The target is adenine glycosylase from Coriobacteriia.

Target sequence: QGLGYNRRALALKRTADTCAAEGAGRLPETYEGMLALPGIGPATAAGVVAFAYQRPAVYLETNVRSVFLHELFPEEEAVSDKVLLPLVEAAAFHPAAAADPRRWYYGLLDYGAHLKATVPNPSRRSAGHSRQSAFEGSRRQKRAWITRRVLAAPEGVSRAAVLADLNAAELASGRPEVDPPLFDSIVADLLTEGFFREENDTLTP

Starting minibinder sequence: EILEAMARAIERYRGGAMSEEEQRRFKRIVALFKEDLGDILDEAREDYMATDDPEERERIVDRAKIRIILLLLKFNMMLQ

Here is the predicted structure of the unmutated complex.
């Protein structure tokens, strides 16, 4: 096995291995049993069940979240853990995944790391965190982006260049290009509100 | 159980319990599923044939399995 683990998964495995070696008492083997221990939260309990006890579990970690968002919700602004958790459960308990839960989650952690490396995110705000993704892609976000872009160009910037730059940013974040009528409506609002001016298709602060 | 909507839709299709509109929608969803599945398998085959490293090949196969299971969930959601 050549898969890398994040530090959380490796720490969970070492903790479980240490406790299993310590003698007369055994750690609880179920998710509910693990949760009953002081200082053990849902993520730790699920990780121990999956990685140490090789049992199906609902383990939602940053890289796991990234995979599910990428594959199931590539176009969505926001996806809460409340929506993701039932899907993670459904996948983990599928017979092919449940046959080897440790390998299943190793694969998810590896794929999530792969996605992080191949889908650049300079702020790292969209690396699997649904709250940041919800704000990104909204009409309000597009308004703010356009405003900042025009204000950064005191000599002016063409409407076409602003649209091209916005679409490049959207595609870099995994979102579709902006519908031209939507873009036009946002710019019209900003012009009416006095955020910047337009003359001959050139937007100036 | 996790693919319950898909299993139920297949059963209704085979049993003739779908309206013509339901059949058109179901056939379109199945066509999309087949296209996406083909893309996953083609991509995995290309990556697999591009390396001789057994560990990389294992990662490629694991990734394809993950993508297929999630694809099944995606189309199960479309049928609900």
């Amino acid at each position: 096995q050549g898969l890398g683990y994040n530090r959380r998964a490796l720490a969970l495995k070492r903790t479980a291995d240490t406790c299993a070696a310590e003698g007369a008492g055994r750690l609880p083997e179920t998710y509910e049993g693990m949760l009953a221990l002081p200082g053990i939260g849902p993520a730790t309990a699920a990780g121990v069940v999956a990685f140490a006890y090789q049992r199906p579990a609902v383990y939602l970690e940053t890289n796991v979240r990234s995979v599910f968002l990428h594959e199931l919700f590539p176009e969505e602004e926001a996806v809460s853990d409340k929506v993701l958790l039932p899907l993670v459960e459904a996948a983990a308990f599928h017979p092919a995944a449940a046959a080897d839960p440790r390998r299943w989650y190793y694969g998810l952690l590896d794929y999530g790391a792969h996605l992080k490396a191949t889908v650049p995110n300079p702020s790292r705000r969209s690396a699997g965190h649904s709250r940041q993704s919800a704000f990104e892609g909204s009409r309000r976000q597009k308004r703010a982006w356009i405003t900042r872009r025009v204000l950064a160009a005191p000599e002016g910037v063409s409407r076409a260049a602003v649209l091209a730059d916005l679409n490049a940013a959207e595609l870099a974040s995994g979102r579709p290009e902006v519908d031209p009528p939507l873009f036009d409506s946002i710019v019209a609002d900003l012009l009416t509100e006095g955020f910047f001016r337009e003359e001959n298709d050139t937007l100036t602060p | 159980e996790i693919l319950e909507a898909m299993a139920r839709a297949i059963e209704r299709y085979r049993g003739g319990a779908m309206s013509e509109e339901e059949q058109r929608r179901f056939k379109r969803i199945v066509a999309l599923f087949k296209e996406d599945l083909g893309d996953i398998l083609d991509e995995a085959r290309e990556d697999y044939m591009a390396t001789d490293d057994p560990e990389e090949r294992e990662r490629i196969v694991d990734r394809a399995k993950i993508r297929i299971i999630l694809l099944l969930l995606k189309f199960n959601m479309m049928l609900q």

All structures and outcomes described here are computed predictions rather than measurements, and real binding may differ.

## Round 1: position 70

Mutating L to S at position 70 makes the binder bind worse in the prediction. L70, on binder helix 3, lies against target F68 and E71, whereas the variant cannot be placed reliably. A small, polar serine probably leaves that surface poorly covered. The starting design remains the incumbent.

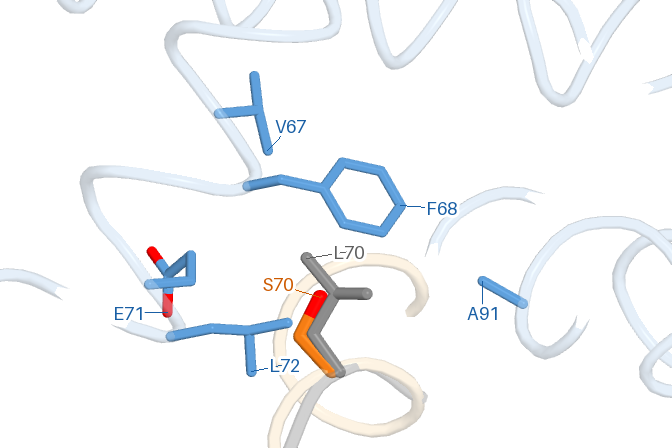
L to S at position 70, overlaid on the incumbent's pose near target F68 and E71, with the old side chain gray, the new one orange and target residues blue. Here and below, any dashes link polar atoms that lie close in one sampled model; a bond that most other predictions lack is treated as absent in the text.

## Round 2: positions 7 and 66

Upon mutation of A to I at position 7 and I to V at position 66, the complex is predicted to form less readily. Binder A7, on helix 1, has no persistent contact, but I66 rests against target W104, G107 and L108. The variant's placement is uncertain. Valine may underfill this hydrophobic patch, although its effect is not isolated.

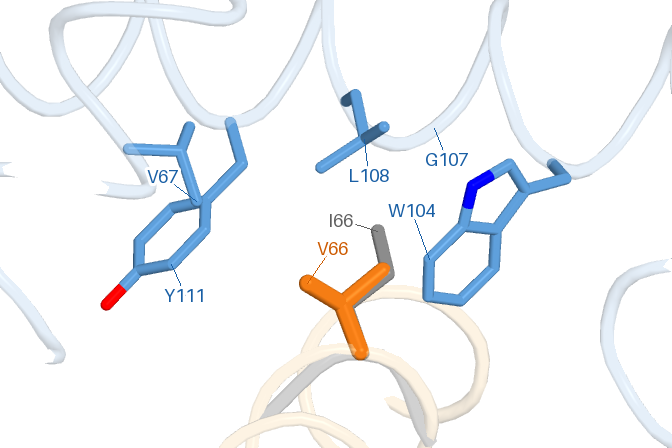
I to V at position 66, overlaid near target W104, G107 and L108.

## Round 3: position 62

Changing D to E at position 62 is expected to weaken the complex. Binder D62 forms a salt bridge with target R103, and no dependable arrangement emerges with glutamate. Since the charge is preserved, the added length may be what suits the site poorly.

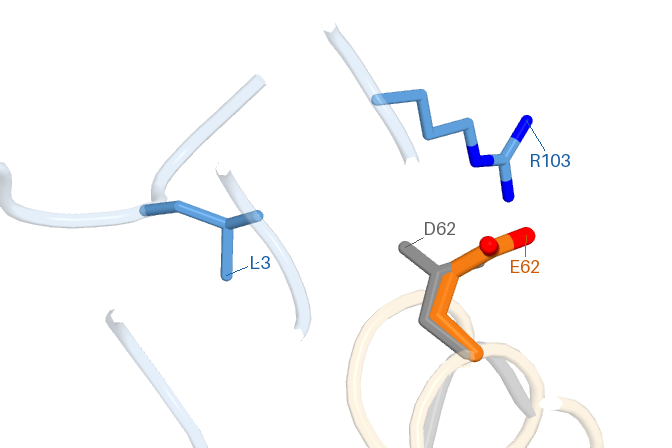
D to E at position 62, overlaid near target R103.

## Round 4: positions 59, 65 and 66

Predicted affinity after R to M at position 59, K to R at position 65 and I to A at position 66 is greatly reduced. In the incumbent, R59 meets target D110, K65 grazes target A96, and I66 covers the patch around target W104. The variant has no clear position. Lost hydrophobic bulk at 66 would fit round 2, but the other mutations may contribute.

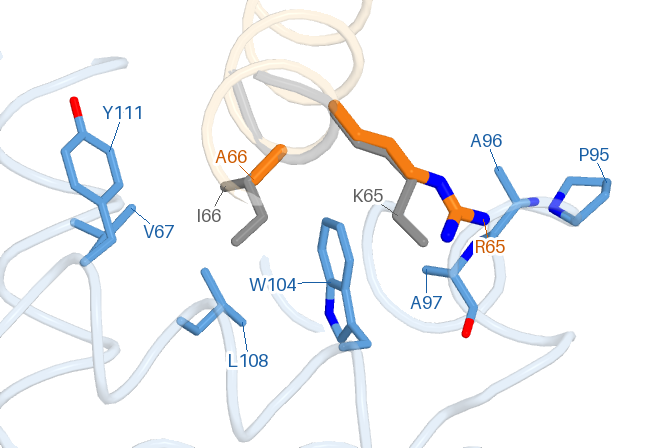
I to A at position 66 and K to R at position 65, overlaid near target A96, W104 and L108.

## Round 5: positions 66, 67 and 74

For I to T at position 66, R to P at position 67 and K to L at position 74, the model gives severely impaired binding, with no trustworthy arrangement. Binder R67 normally lies against target Y111 and forms a salt bridge with target E71, while K74 only brushes the target. Proline removes that charge and may distort helix 3, and threonine brings polarity to the hydrophobic site of I66. Their shares cannot be separated.

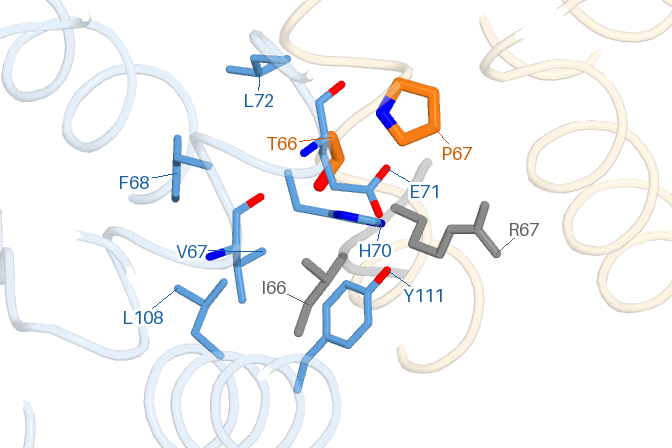
I to T at position 66 and R to P at position 67, overlaid near target E71, L108 and Y111.

## Round 6: positions 55, 59 and 73

Together, E to D at position 55, R to E at position 59 and L to Q at position 73 make predicted binding far worse. In the incumbent, E55 skims target Q1, R59 meets target D110, and L73 covers target A90 and A91. The variant's contacts are unresolved, but repulsion from D110 and a polar amide facing the alanines are both plausible costs.

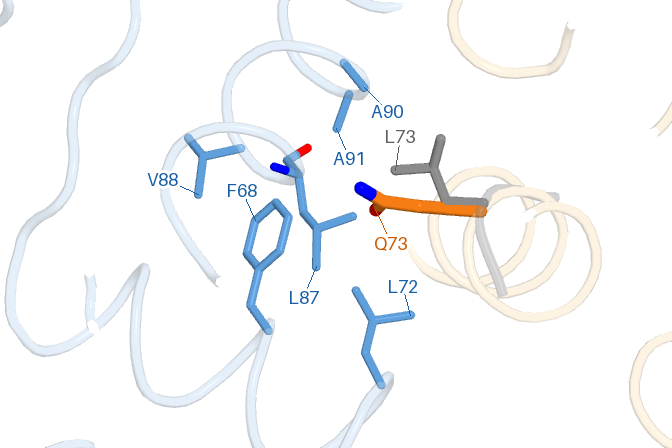
L to Q at position 73, overlaid near target L87, A90 and A91.

## Round 7: position 73

Upon mutation of L to F at position 73, the modelled complex forms less readily. Leucine's contact with target A90 and A91 gives way to an uncertain placement. Hydrophobicity alone seems insufficient here, perhaps because a rigid ring fits the space poorly.

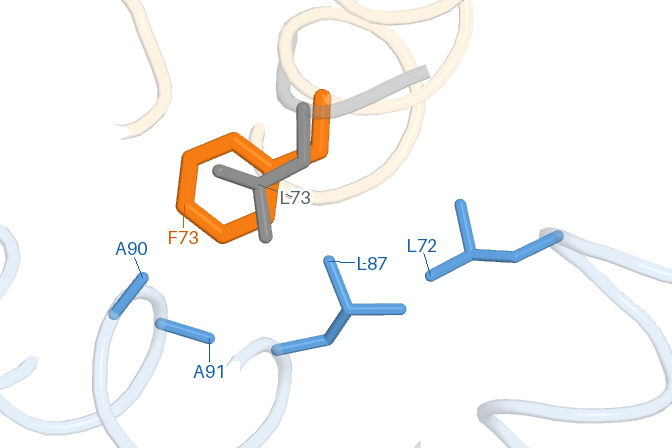
L to F at position 73, beside target L87, A90 and A91.

## Round 8: position 67

Changing R to N at position 67 is expected to weaken the complex. The variant cannot be positioned with confidence. Short, neutral asparagine cannot reproduce the salt bridge to target E71 and probably covers less of target Y111. The starting design is still the incumbent.

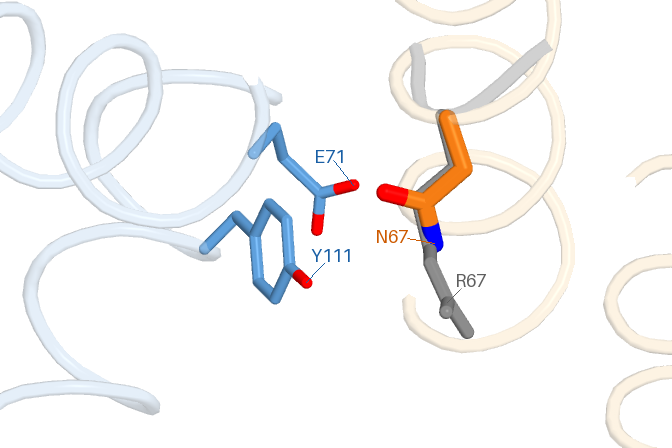
R to N at position 67, overlaid near target E71 and Y111.

## Round 9: positions 10 and 72

Predicted affinity after I to V at position 10 and L to E at position 72 is improved. Binder position 10 has no lasting contact in either form. Binder L72 only grazes target H94, whereas E72 forms a hydrogen bond with it, although binder L73 loses contact with target A91. The new bond is a plausible cause, but it is not tested alone. Both mutations enter the incumbent.

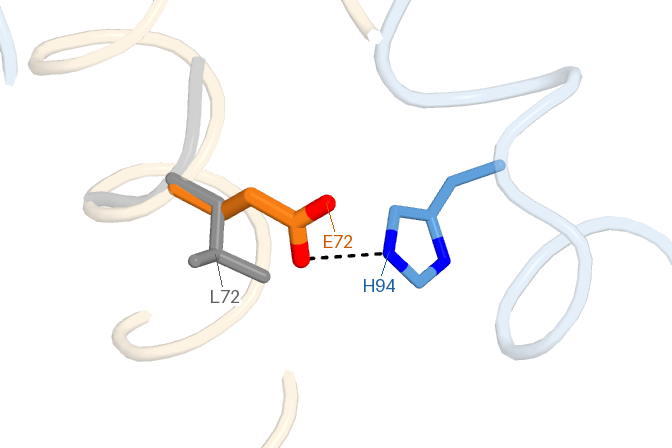
L to E at position 72 beside target H94, with the old binder overlaid on the new pose.

## Round 10: positions 63, 73 and 74

For R to H at position 63, L to N at position 73 and K to W at position 74, the model gives severely impaired binding. In the incumbent, R63 forms a salt bridge with target D110 and lies along target Y111 and H114. L73 meets target L87 and A90, and K74 brushes target L72. The variant has no reliable placement, possibly through lost charge at 63, added polarity at 73 or bulk at 74.

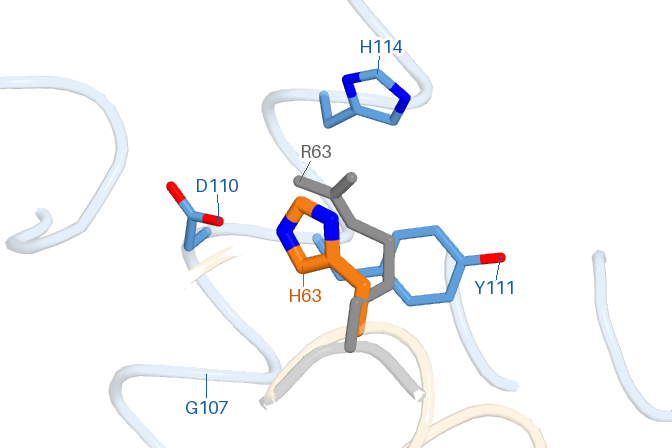
R to H at position 63, overlaid near target D110, Y111 and H114.

## Round 11: position 28

Mutating R to A at position 28 makes the binder bind better in the prediction. R28, on helix 2, has no stable partner, whereas alanine nestles against target L151 and F195. Binder R24 also gains contact with target G194, F195 and F196, while L73 loses target A90. The smaller side chain probably lets helix 2 settle against this nonpolar surface, and it is carried forward.

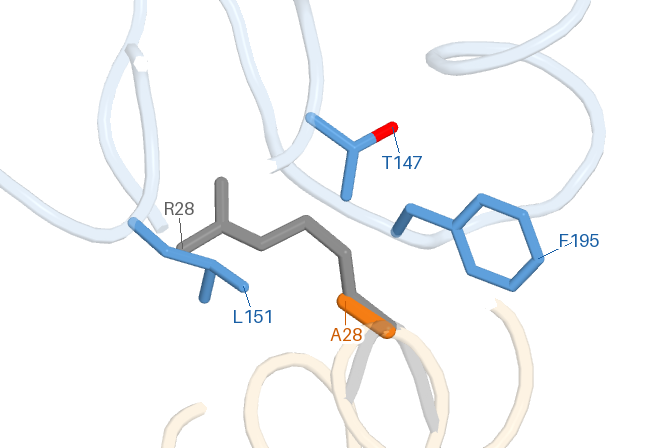
R to A at position 28 beside target L151 and F195, with the old binder overlaid on the new pose.

## Round 12: position 73

Upon mutation of L to T at position 73, the complex is predicted to form far less readily. Leucine rests against target L87, but threonine only skims target L87, A90 and A91. New contacts from binder I69 to target A96 and binder L70 to target W104 do not compensate. Taken with the earlier substitutions, this suggests that the site needs leucine's reach, shape and nonpolar character.

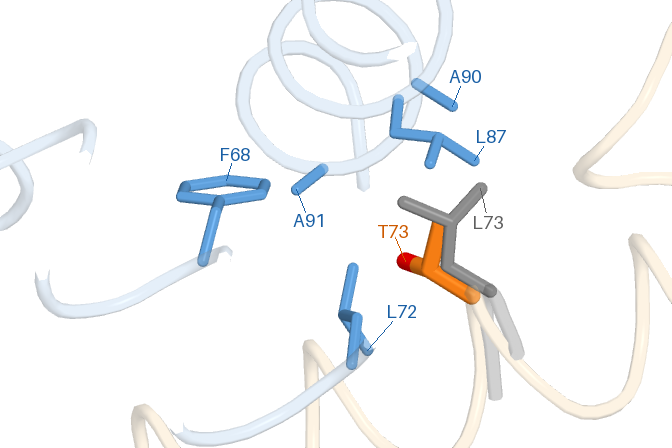
L to T at position 73, beside target L87, A90 and A91.

## Round 13: position 38

Changing G to R at position 38 is expected to strengthen the complex. Glycine has no regular contact, while arginine lies against target R140, and binder K27 gains a hydrogen bond to the backbone of target E193. Neighbouring positive charges are normally unfavourable, so the contacts explain the result only partly. Added packing or a steadier helix 2 may outweigh the repulsion. The variant becomes the incumbent.

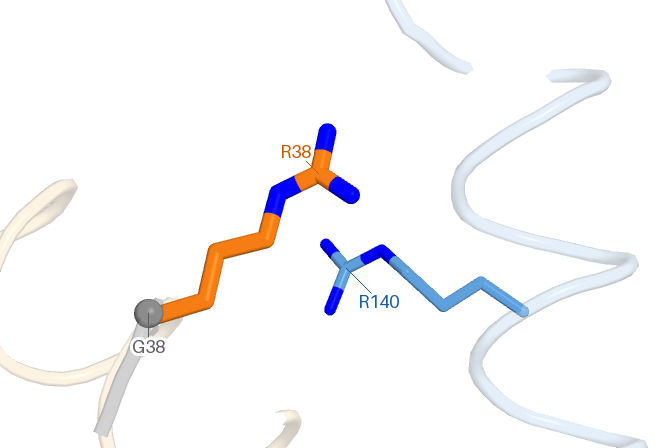
G to R at position 38, beside target R140.

## Round 14: positions 25, 32 and 63

Predicted affinity after R to N at position 25, L to K at position 32 and R to N at position 63 is greatly reduced. Position 25 loses a faint contact with target L151, and position 32 loses its packing against target A144, T147 and R148. N63 retains target Y111 but neither H114 nor the D110 salt bridge. The binder shifts, and its R24 leaves target G194, F195 and F196. Losses on helices 2 and 3 probably combine.

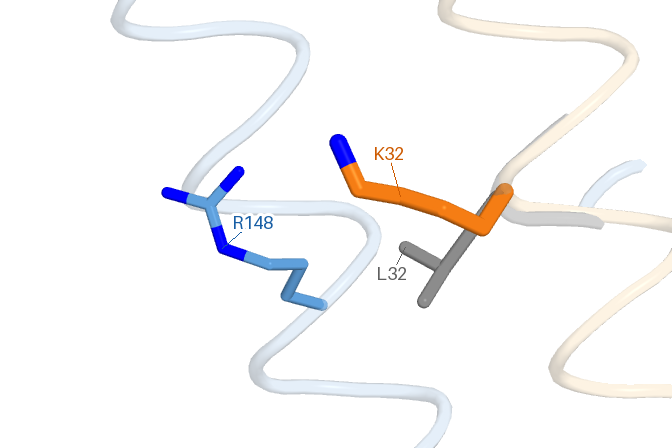
L to K at position 32 near target R148, with the old binder overlaid on the new pose.

## Round 15: position 72

For E to D at position 72, the model gives impaired binding. The hydrogen bond to target H94 survives, while binder I69 exchanges target A91 for A96 and A97. The shorter side chain may pull helix 3 into a poorer position, though the contacts offer no firm explanation. The incumbent keeps E72.

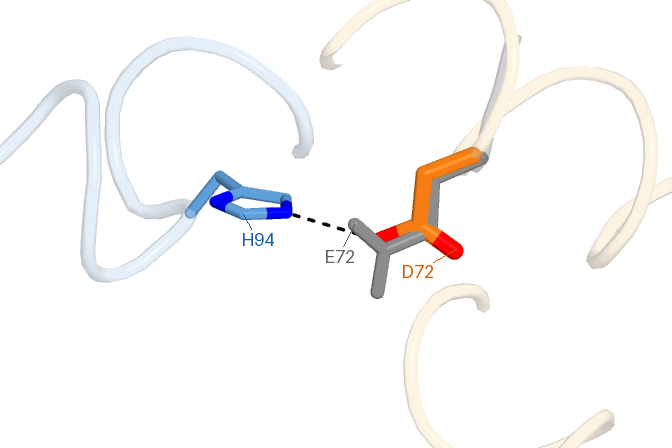
E to D at position 72, beside target H94.

## Round 16: positions 3, 49 and 78

Together, L to F at position 3, M to A at position 49 and M to E at position 78 make predicted binding better. On binder helix 1, F3 keeps leucine's contact with target H94 and also reaches target A90. Position 49 has no persistent contact either way, and position 78 loses a slight one with target L151. Binder R24 gains a hydrogen bond to the backbone of target P205. The broader ring may help, but no mutation can be credited alone. All three are kept.

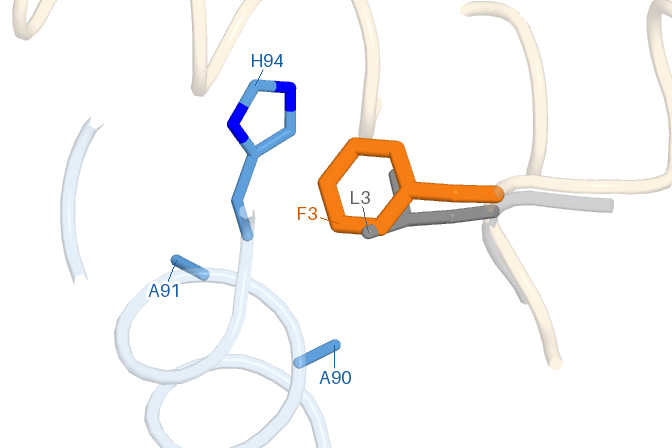
L to F at position 3, beside target A90, A91 and H94.

## Round 17: positions 29 and 53

Upon mutation of I to L at position 29 and D to S at position 53, the modelled complex forms about as readily. Binder L29 sits more fully against target L151 than isoleucine does, and loop position 53 has no steady partner in either form. The closer contact brings no evident net benefit, and the incumbent stands.

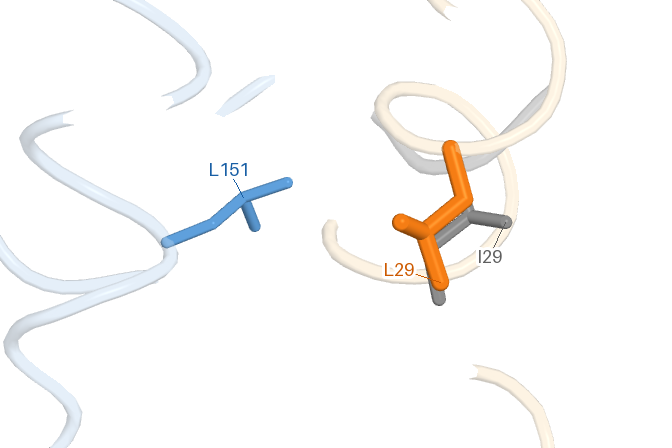
I to L at position 29, beside target L151.

## The resulting design

The best design is that of round 16, predicted to bind far better than the start. Its mutated residues are F3, V10, A28, R38, A49, E72 and E78.

Final sequence: EIFEAMARAVERYRGGAMSEEEQRRFKAIVALFKEDLRDILDEAREDYAATDDPEERERIVDRAKIRIILLELKFNMELQ

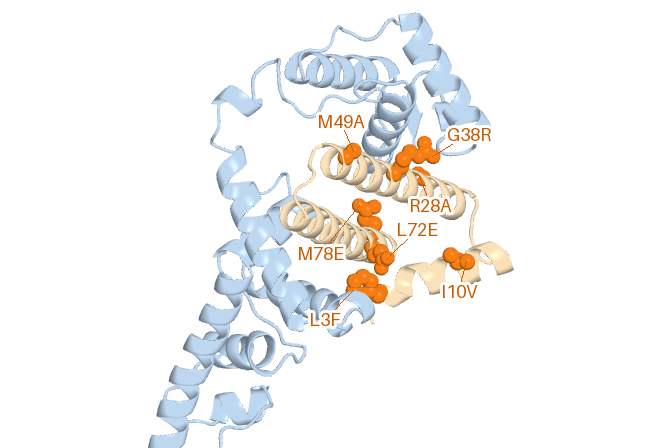
The final complex, with the target pale blue, the binder pale orange and side chains that differ from the start as orange spheres.

The predictions favor a binder whose helix 3 presents aliphatic side chains: I66 against target W104 and L108, L70 against target F68, and L73 against target L87. Around these they favor complementary charges, with D62 facing target R103, R63 facing target D110 and R67 facing target E71. Glutamate is preferred to aspartate at binder position 72, opposite target H94.

On helix 2, the predictions favor a small nonpolar residue at 28 beside target L151, leucine at 32 against target A144, T147 and R148, and arginine over glycine at 38. Binder R24 extends the interface to the region around target F195, and F3 on helix 1 covers target A90 and H94. Support for binder positions 3, 32, 63 and 66 comes only from combined mutations, and for 24 only from contacts.

The predictions disfavor small or polar replacements for the aliphatic residues, an aromatic ring at 73 and loss of the salt-bridging arginines. At 62 and 72, even a change of length that preserves the charge is expected to weaken binding.